# Mutating a minibinder against an Acinetobacter YARHG domain protein

Target, a YARHG domain-containing protein from Acinetobacter: MNKSLIALVGLGMIGFQNSYALDIQQLQKSWSGKYDEQKIAVFIQSIDRNQVKGYSVLGKNKQNFSGKVQTTSQGYKITATESGAKASSGVFTFTVKQNQPNVLESSWESTTAKVKPKYFDLTPQQCRYQKDVGDYPVASQRLLKDEDLQIPPEELDWMRNEIYARHGYSFANKEIASQFANDNWYMPCSTNVENQLTQIEKTNIQRIKKIRPYMAKMEWGR

Starting binder, 66 residues: MTSEERRKARIRAILREHADAEARRHGLDVDDPEFQRFFDSFAGADSYRAMREAMDDYVARQLAKR

The predicted pose of the binder on its target:
Amino acid sequence: MNKSLIALVGLGMIGFQNSYALDIQQLQKSWSGKYDEQKIAVFIQSIDRNQVKGYSVLGKNKQNFSGKVQTTSQGYKITATESGAKASSGVFTFTVKQNQPNVLESSWESTTAKVKPKYFDLTPQQCRYQKDVGDYPVASQRLLKDEDLQIPPEELDWMRNEIYARHGYSFANKEIASQFANDNWYMPCSTNVENQLTQIEKTNIQRIKKIRPYMAKMEWGR
Amino acid sequence: MTSEERRKARIRAILREHADAEARRHGLDVDDPEFQRFFDSFAGADSYRAMREAMDDYVARQLAKR
Repeated sequence: MNKSLIALVGLGMIGFQNSYALDIQQLQKSWSGKYDEQKIAVFIQSIDRNQVKGYSVLGKNKQNFSGKVQTTSQGYKITATESGAKASSGVFTFTVKQNQPNVLESSWESTTAKVKPKYFDLTPQQCRYQKDVGDYPVASQRLLKDEDLQIPPEELDWMRNEIYARHGYSFANKEIASQFANDNWYMPCSTNVENQLTQIEKTNIQRIKKIRPYMAKMEWGR
Repeated sequence: MTSEERRKARIRAILREHADAEARRHGLDVDDPEFQRFFDSFAGADSYRAMREAMDDYVARQLAKR
């Protein structure tokens, strides 16, 4: 009894559309990059009939924008105007090339101030809670022990700030924001993350806050 | 420089600043080779409390020489 194996003609013709064409809908995601000393996040929320809406997060500011997409010979260009600032606003430009679909070549220019445009590149990054990143991941993983707190007051500040950073808190303080801008795992997703903090993390934050002044007052050899 | 190396360098710089401030508060010379050796032997510690206690002992020993 012979069973003939028929060679499967593969689907083969999946490429009914041009496989090199970038789909504009692939830009509808979250992006991040260095903006001066900080990290900026850009959220392209909708692309509908060449209309684009989204927002950016930088420091204490969440700024909505809206605009239009233009097809270019190499891909797409988005021009988007910020809508939330009455006395100062600006225009984002985001350019993507078909051969670099994961890079938004970006600029921002004020419409009210005589400053040079800002240029920066954006790459995809998701808002994702990562419990095991940073220098002090233990502060998100379990209740802190006394031995965990035997570090300088400045490092207690780092430990506490990392709890917020793991939740994508966008720090209003520029020095802190600049600190985390150098960490590839960090994404400034929200200006308020209190509702995302776990009970372990809330307890640890309170313990750090309680001991921090005590550690600062313990000068050596008084 | 790796992330861990940056963290250790950051902590070492903080500890040195604190140790220098304490030494100066007691009129000790932060450029004294004995102080430099003391700090170097200790600066790898992750325990701020242990570092502080050793610094108190170092100060007490130096003042006892007077």

The target site combines helical residues (Pro153, Glu154, Glu155, Trp158, Tyr214, Met215) with loops at 134–136, 150–152 and 217–222. Residue numbers above 66 always belong to the target.

All structures and rankings here are computed predictions of the interface, untested by experiment. Each variant is compared with the parent sequence, the best design so far.

## Variant 1

Problem: How does tyrosine fare in place of Arg10, in binder helix 1?

Solution: It ranks far lower, with no reliable binding pose predicted. Arg10 forms salt bridges with the target's Asp135 and Glu155 and rests against Trp158. Neutral tyrosine cannot pair with these acids, which probably explains the drop.

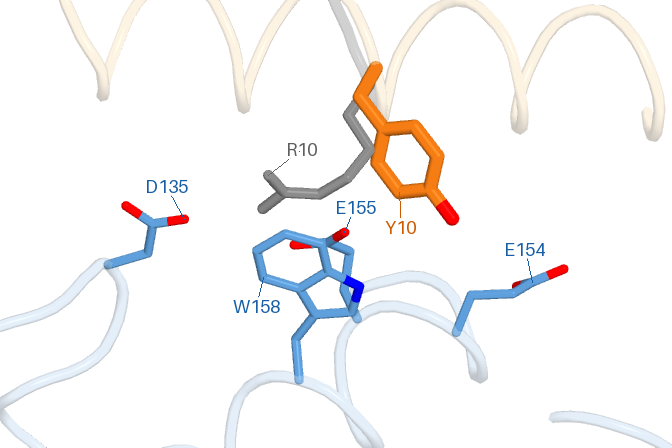
Tyrosine (orange) in place of Arg10 (gray), overlaid on the parent's pose, with target Asp135, Glu155 and Trp158 (blue). The close-ups each come from a single predicted structure, whose polar contacts are dashed; the discussion ignores those that don't recur across predictions.

## Variant 2

Problem: What follows from proline in place of Ser3 and lysine in place of His18, both in helix 1?

Solution: The pair ranks far higher and becomes the parent sequence. His18 hydrogen-bonds to target Glu154, whereas Lys18 forms salt bridges with Glu154 and Glu219 while still lying against Trp220. Pro3, like serine, only grazes the target. Nearby, binder Arg6 and Arg7 gain polar contacts with Asp135, though Arg25 loses a hydrogen bond to Trp220. Better charge pairing is a plausible cause, but neither mutation is tested alone.

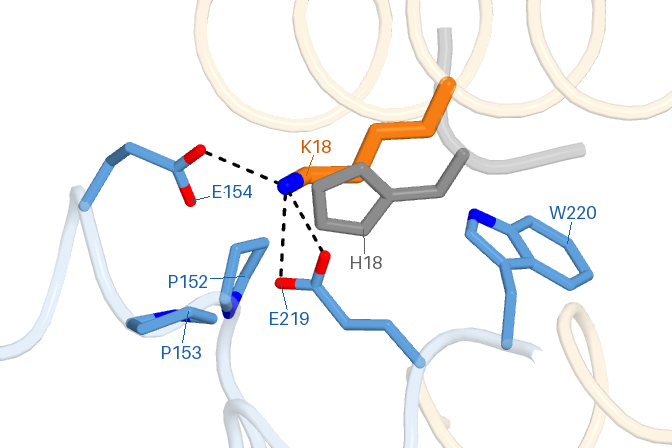
Lysine in place of His18, near target Glu154, Glu219 and Trp220.

## Variant 3

Problem: What does lysine do in place of Tyr48, in helix 3?

Solution: The design ranks lower. Tyr48 sits against the target's Ile151, Pro152 and Met215 and hydrogen-bonds to Glu219, while lysine makes no lasting contact. A flexible, charged chain seems ill suited to this nonpolar patch.

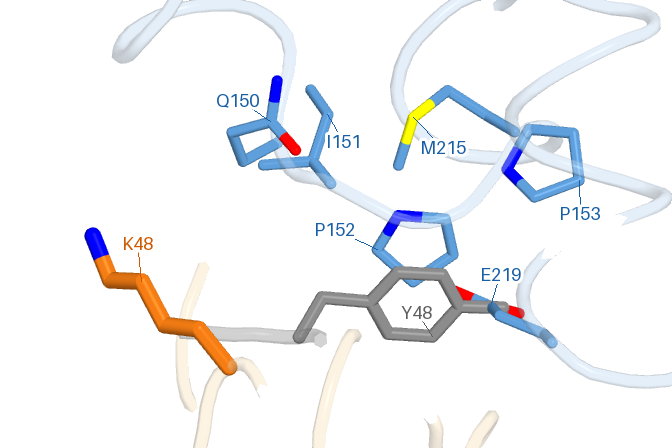
Lysine in place of Tyr48, near target Ile151, Pro152, Met215 and Glu219.

## Variant 4

Problem: How does asparagine compare in place of Ile14, in helix 1?

Solution: It ranks far lower, and the model cannot place the binder with confidence. Ile14 nestles against target Pro152, Glu154 and Glu155. Even beside acids, this spot appears to need nonpolar bulk.

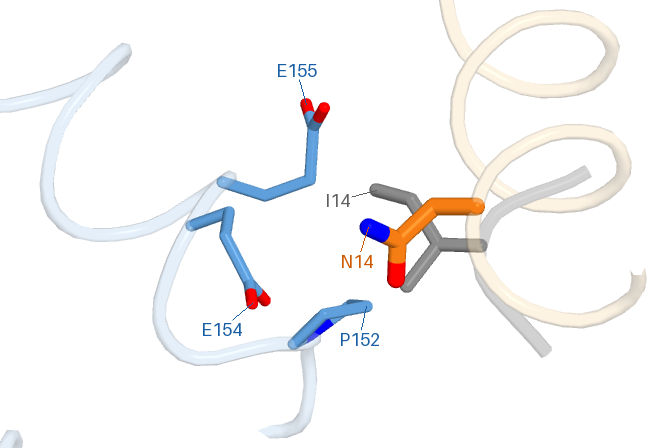
Asparagine in place of Ile14, near target Pro152, Glu154 and Glu155.

## Variant 5

Problem: What happens with proline in place of Leu15 (helix 1) and phenylalanine in place of Tyr48?

Solution: The rank is far lower, and no dependable pose emerges. Leu15 only brushes target Pro152, but proline may distort the helix. Phenylalanine lacks the hydroxyl for hydrogen bonding to Glu219. Either mutation could be responsible.

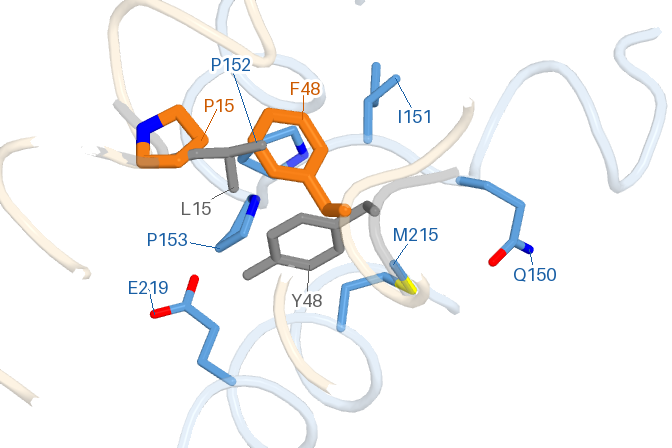
Proline in place of Leu15 and phenylalanine in place of Tyr48, overlaid on the parent's pose near target Pro152 and Glu219.

## Variant 6

Problem: What is the effect of serine in place of Asp56, in helix 3?

Solution: This variant ranks lower. Asp56 forms a salt bridge with target Arg222, and uncharged serine keeps no stable contact. The lost charge pair is the likely cost.

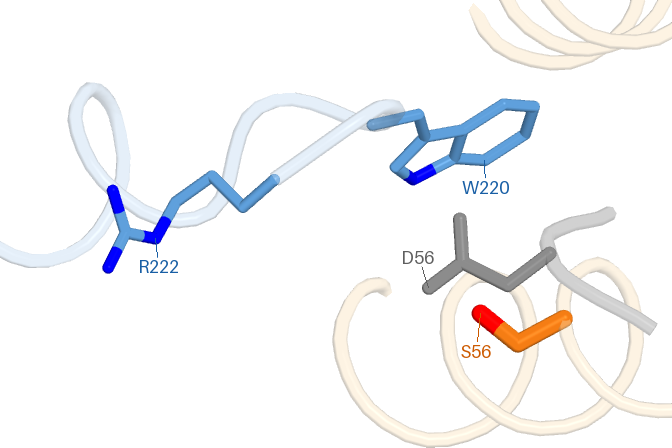
Serine in place of Asp56, near target Trp220 and Arg222.

## Variant 7

Problem: How does histidine fare in place of Arg10?

Solution: It ranks far lower, without a trustworthy pose. Shorter than arginine and mostly neutral, histidine presumably cannot bridge target Asp135 and Glu155. Like tyrosine, it offers a ring where a long cation seems needed.

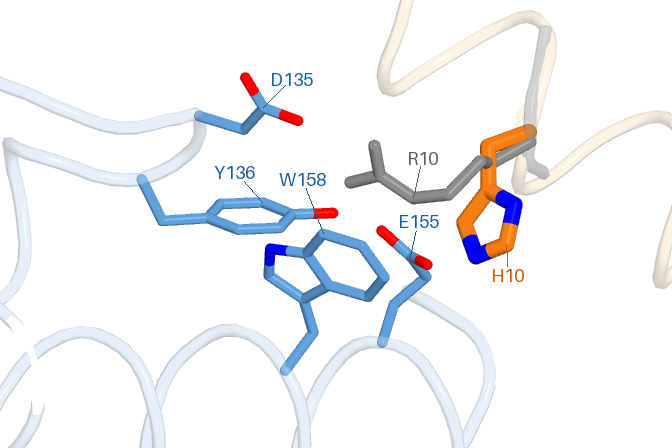
Histidine in place of Arg10, overlaid on the parent's pose near target Asp135 and Glu155.

## Variant 8

Problem: What comes of valine in place of Ile11 and tryptophan in place of Arg25, both in helix 1?

Solution: The rank is about level, so the parent stays. Smaller Val11 keeps target Glu155 but loses Ile151 and Pro152. Trp25 lies against Gly221 and Arg222, whereas Arg25 only skims Trp220. Binder Tyr48 gains contacts while Arg6, Arg7 and Arg10 lose some, so the changes may cancel.

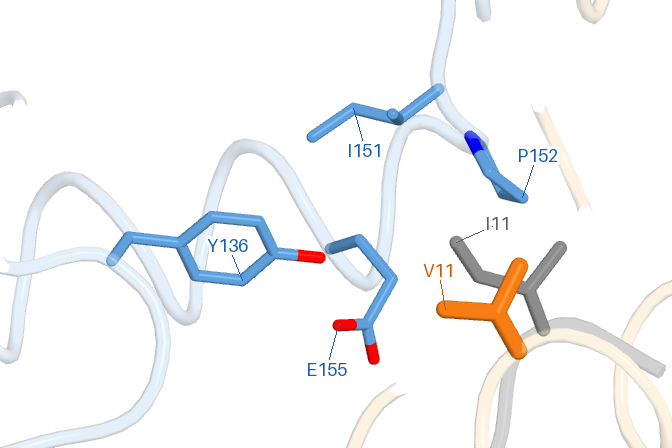
Valine in place of Ile11, near target Ile151, Pro152 and Glu155.

## Variant 9

Problem: What about leucine in place of Ile11 and tryptophan in place of Leu15?

Solution: Together they rank far lower. Leu11 retains target Pro152 and Glu155 but loses Ile151, and Trp15 now presses on Pro152. Binder Arg6 and Arg7 give up contacts with Asp135. The bulky ring may shift helix 1, though the contacts alone do not explain so large a fall.

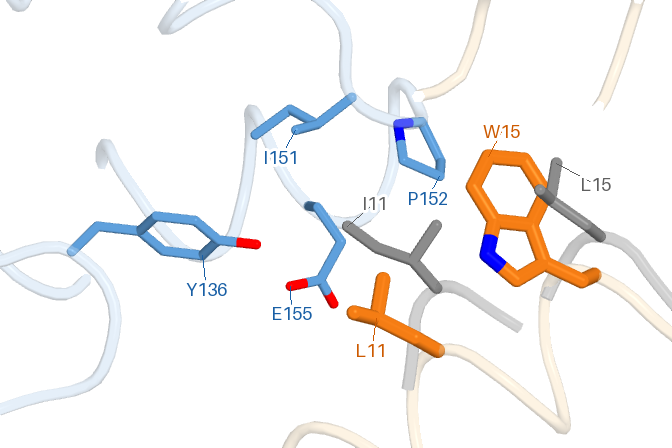
Leucine in place of Ile11 and tryptophan in place of Leu15, near target Ile151, Pro152 and Glu155.

## Variant 10

Problem: How does threonine do in place of Glu22, in helix 1?

Solution: It ranks lower. Threonine keeps glutamate's contact with target Trp220 and adds Gly221. Other contacts appear elsewhere, but binder Arg7 loses its hydrogen bond to the Asp135 backbone. These mixed changes give no clear reason for the decline.

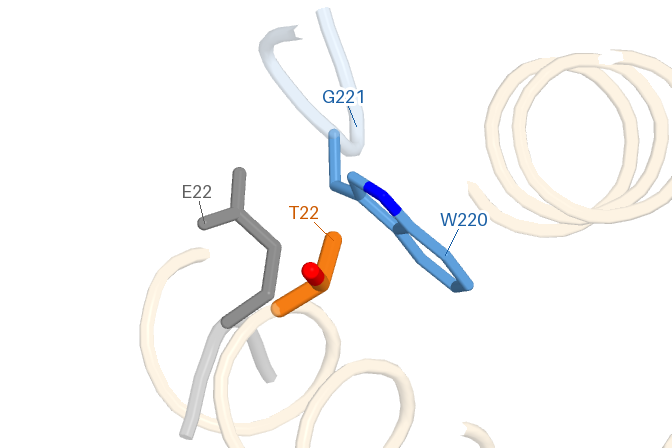
Threonine in place of Glu22, near target Trp220 and Gly221.

## Variant 11

Problem: What changes with tyrosine in place of Arg52, in helix 3?

Solution: The rank is essentially unchanged, and Arg52 stays. Both side chains lie along target Met218 and Glu219. Tyrosine adds packing against Trp220 and trades a hydrogen bond to Met218 for one to Trp220. Charge seems dispensable here.

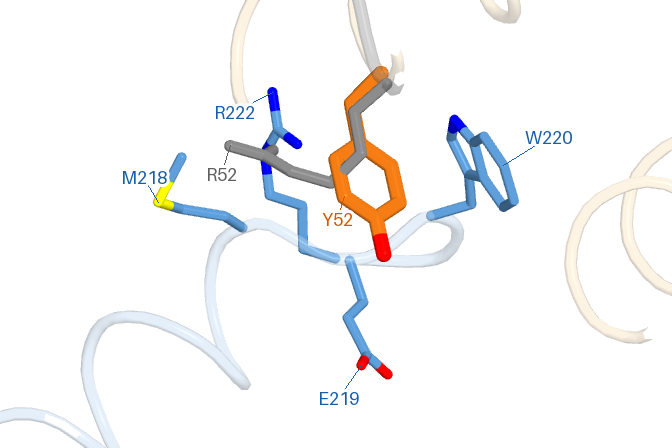
Tyrosine in place of Arg52, near target Met218, Glu219 and Trp220.

## Variant 12

Problem: How does glutamine perform in place of Tyr48?

Solution: A lower rank results. Glutamine touches target Met215 and hydrogen-bonds to its backbone, and the main chain bonds to Gln150. However, contacts with Ile151, Pro152 and Glu219 vanish, and binder Arg6 and Arg7 loosen from Asp135. As with lysine, the ring's broad surface is probably missed.

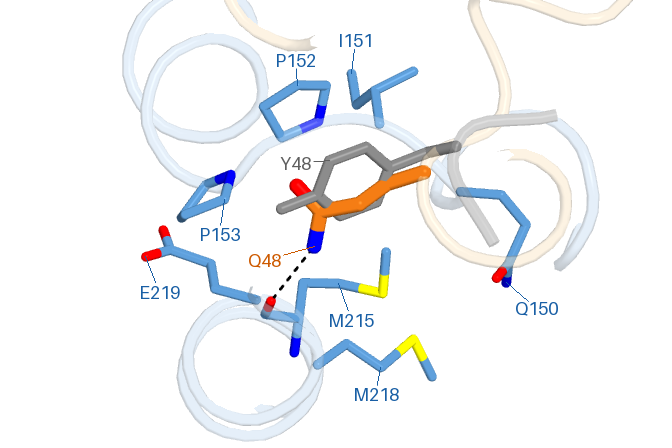
Glutamine in place of Tyr48, near target Gln150, Pro152 and Met215.

## Variant 13

Problem: What results from arginine in place of Lys18 and tyrosine in place of Glu22?

Solution: This combination ranks lower. Arg18 preserves the salt bridges to target Glu154 and Glu219, and Tyr22 touches Gly221 as well as Trp220. Binder Ile14 slips off Glu155. Removing Glu22 is a suspect, given the threonine result, but arginine cannot be cleared.

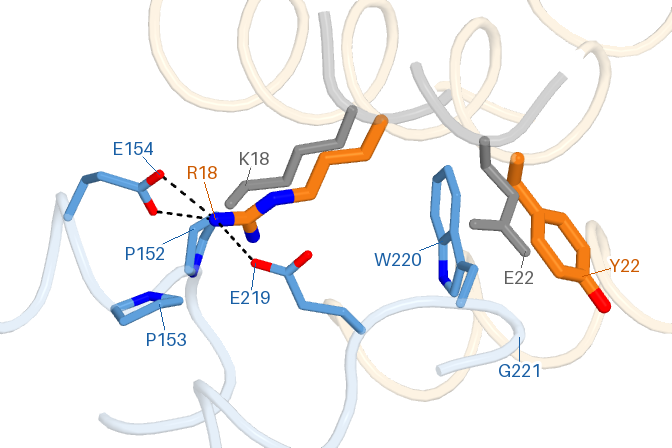
Arginine in place of Lys18 and tyrosine in place of Glu22, near target Glu154, Glu219 and Trp220.

## Variant 14

Problem: What does isoleucine do in place of Lys18?

Solution: The design ranks far lower, and its pose is uncertain. Isoleucine cannot form lysine's salt bridges with target Glu154 and Glu219. Since histidine, lysine and arginine all engage Glu154, this position appears to need a polar partner for that acid.

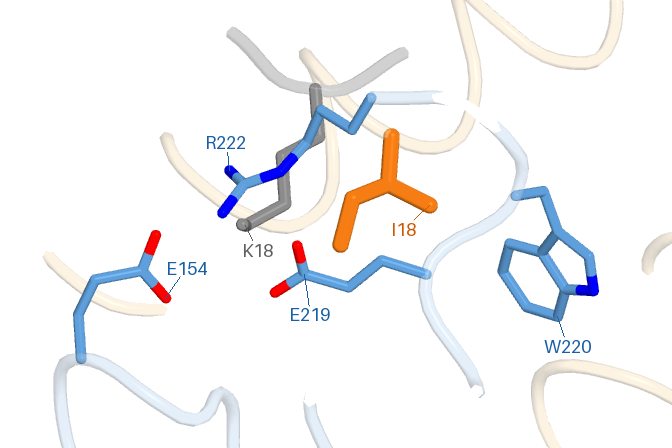
Isoleucine in place of Lys18, near target Glu154, Glu219 and Trp220.

## Variant 15

Problem: How does phenylalanine fare in place of Met51, in helix 3?

Solution: It ranks higher and is carried into the parent sequence. Neither side chain touches the target consistently, although binder Ser47 now meets target Gln150. The benefit may be indirect, perhaps through firmer packing within the binder.

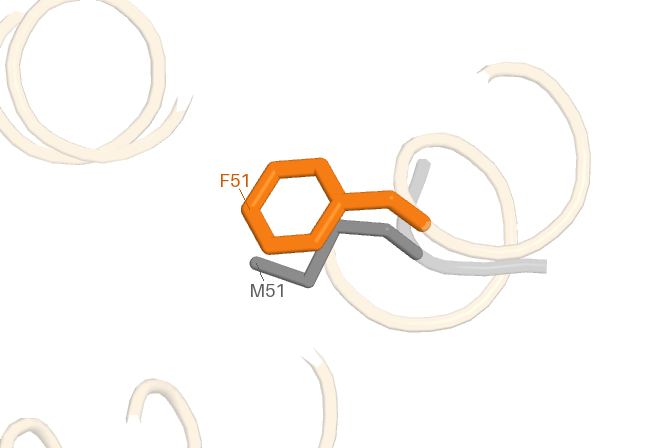
Phenylalanine in place of Met51, with no target residue near enough to draw.

## Variant 16

Problem: What happens with phenylalanine in place of Met55, in helix 3?

Solution: The two rank about equally, so Met55 remains. Both rest against target Trp220, and binder Arg52 gains a hydrogen bond to the Glu219 backbone. Either nonpolar side chain seems adequate.

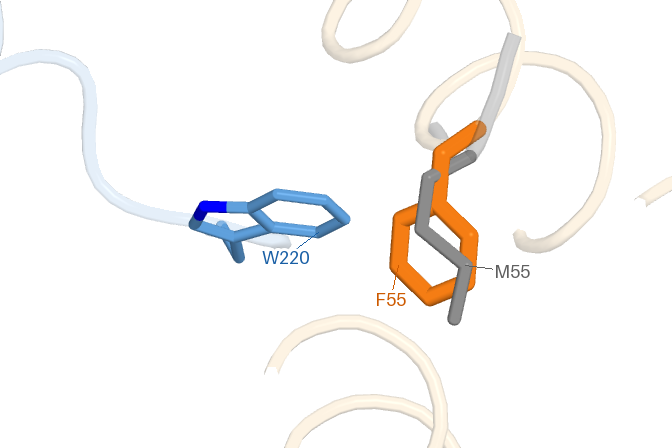
Phenylalanine in place of Met55, beside target Trp220.

## What this target wants from a binder

The best design is variant 15, carrying Pro3, Lys18 and Phe51. It ranks far higher than the start, with a confidently predicted interface.

Final sequence: MTPEERRKARIRAILREKADAEARRHGLDVDDPEFQRFFDSFAGADSYRAFREAMDDYVARQLAKR

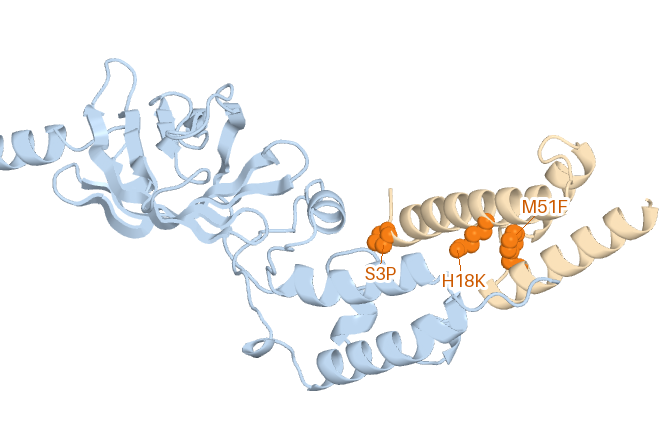
The final complex, with the target pale blue, the binder pale orange and the mutated side chains as orange spheres.

The predictions favor positive charges on helix 1 facing the target's acids: Arg10 between Asp135 and Glu155, Lys18 at Glu154, and Arg6 and Arg7 beside Asp135. They also favor nonpolar packing around target Pro152, supplied by Ile11, Ile14 and the ring of Tyr48.

Binder positions 22, 52, 55 and 56 surround target Trp220. Aromatics are tolerated at 52 and 55, while Glu22 and Asp56 are preferred to the replacements tried, even though the Asp56 salt bridge is absent from the final model. Just off the interface, phenylalanine is favored at 51.

The predictions argue against uncharged residues at 10, a nonpolar one at 18, a small polar one at 14, and flexible polar chains at 48. Proline or tryptophan at 15 also looks risky, though neither is tested alone.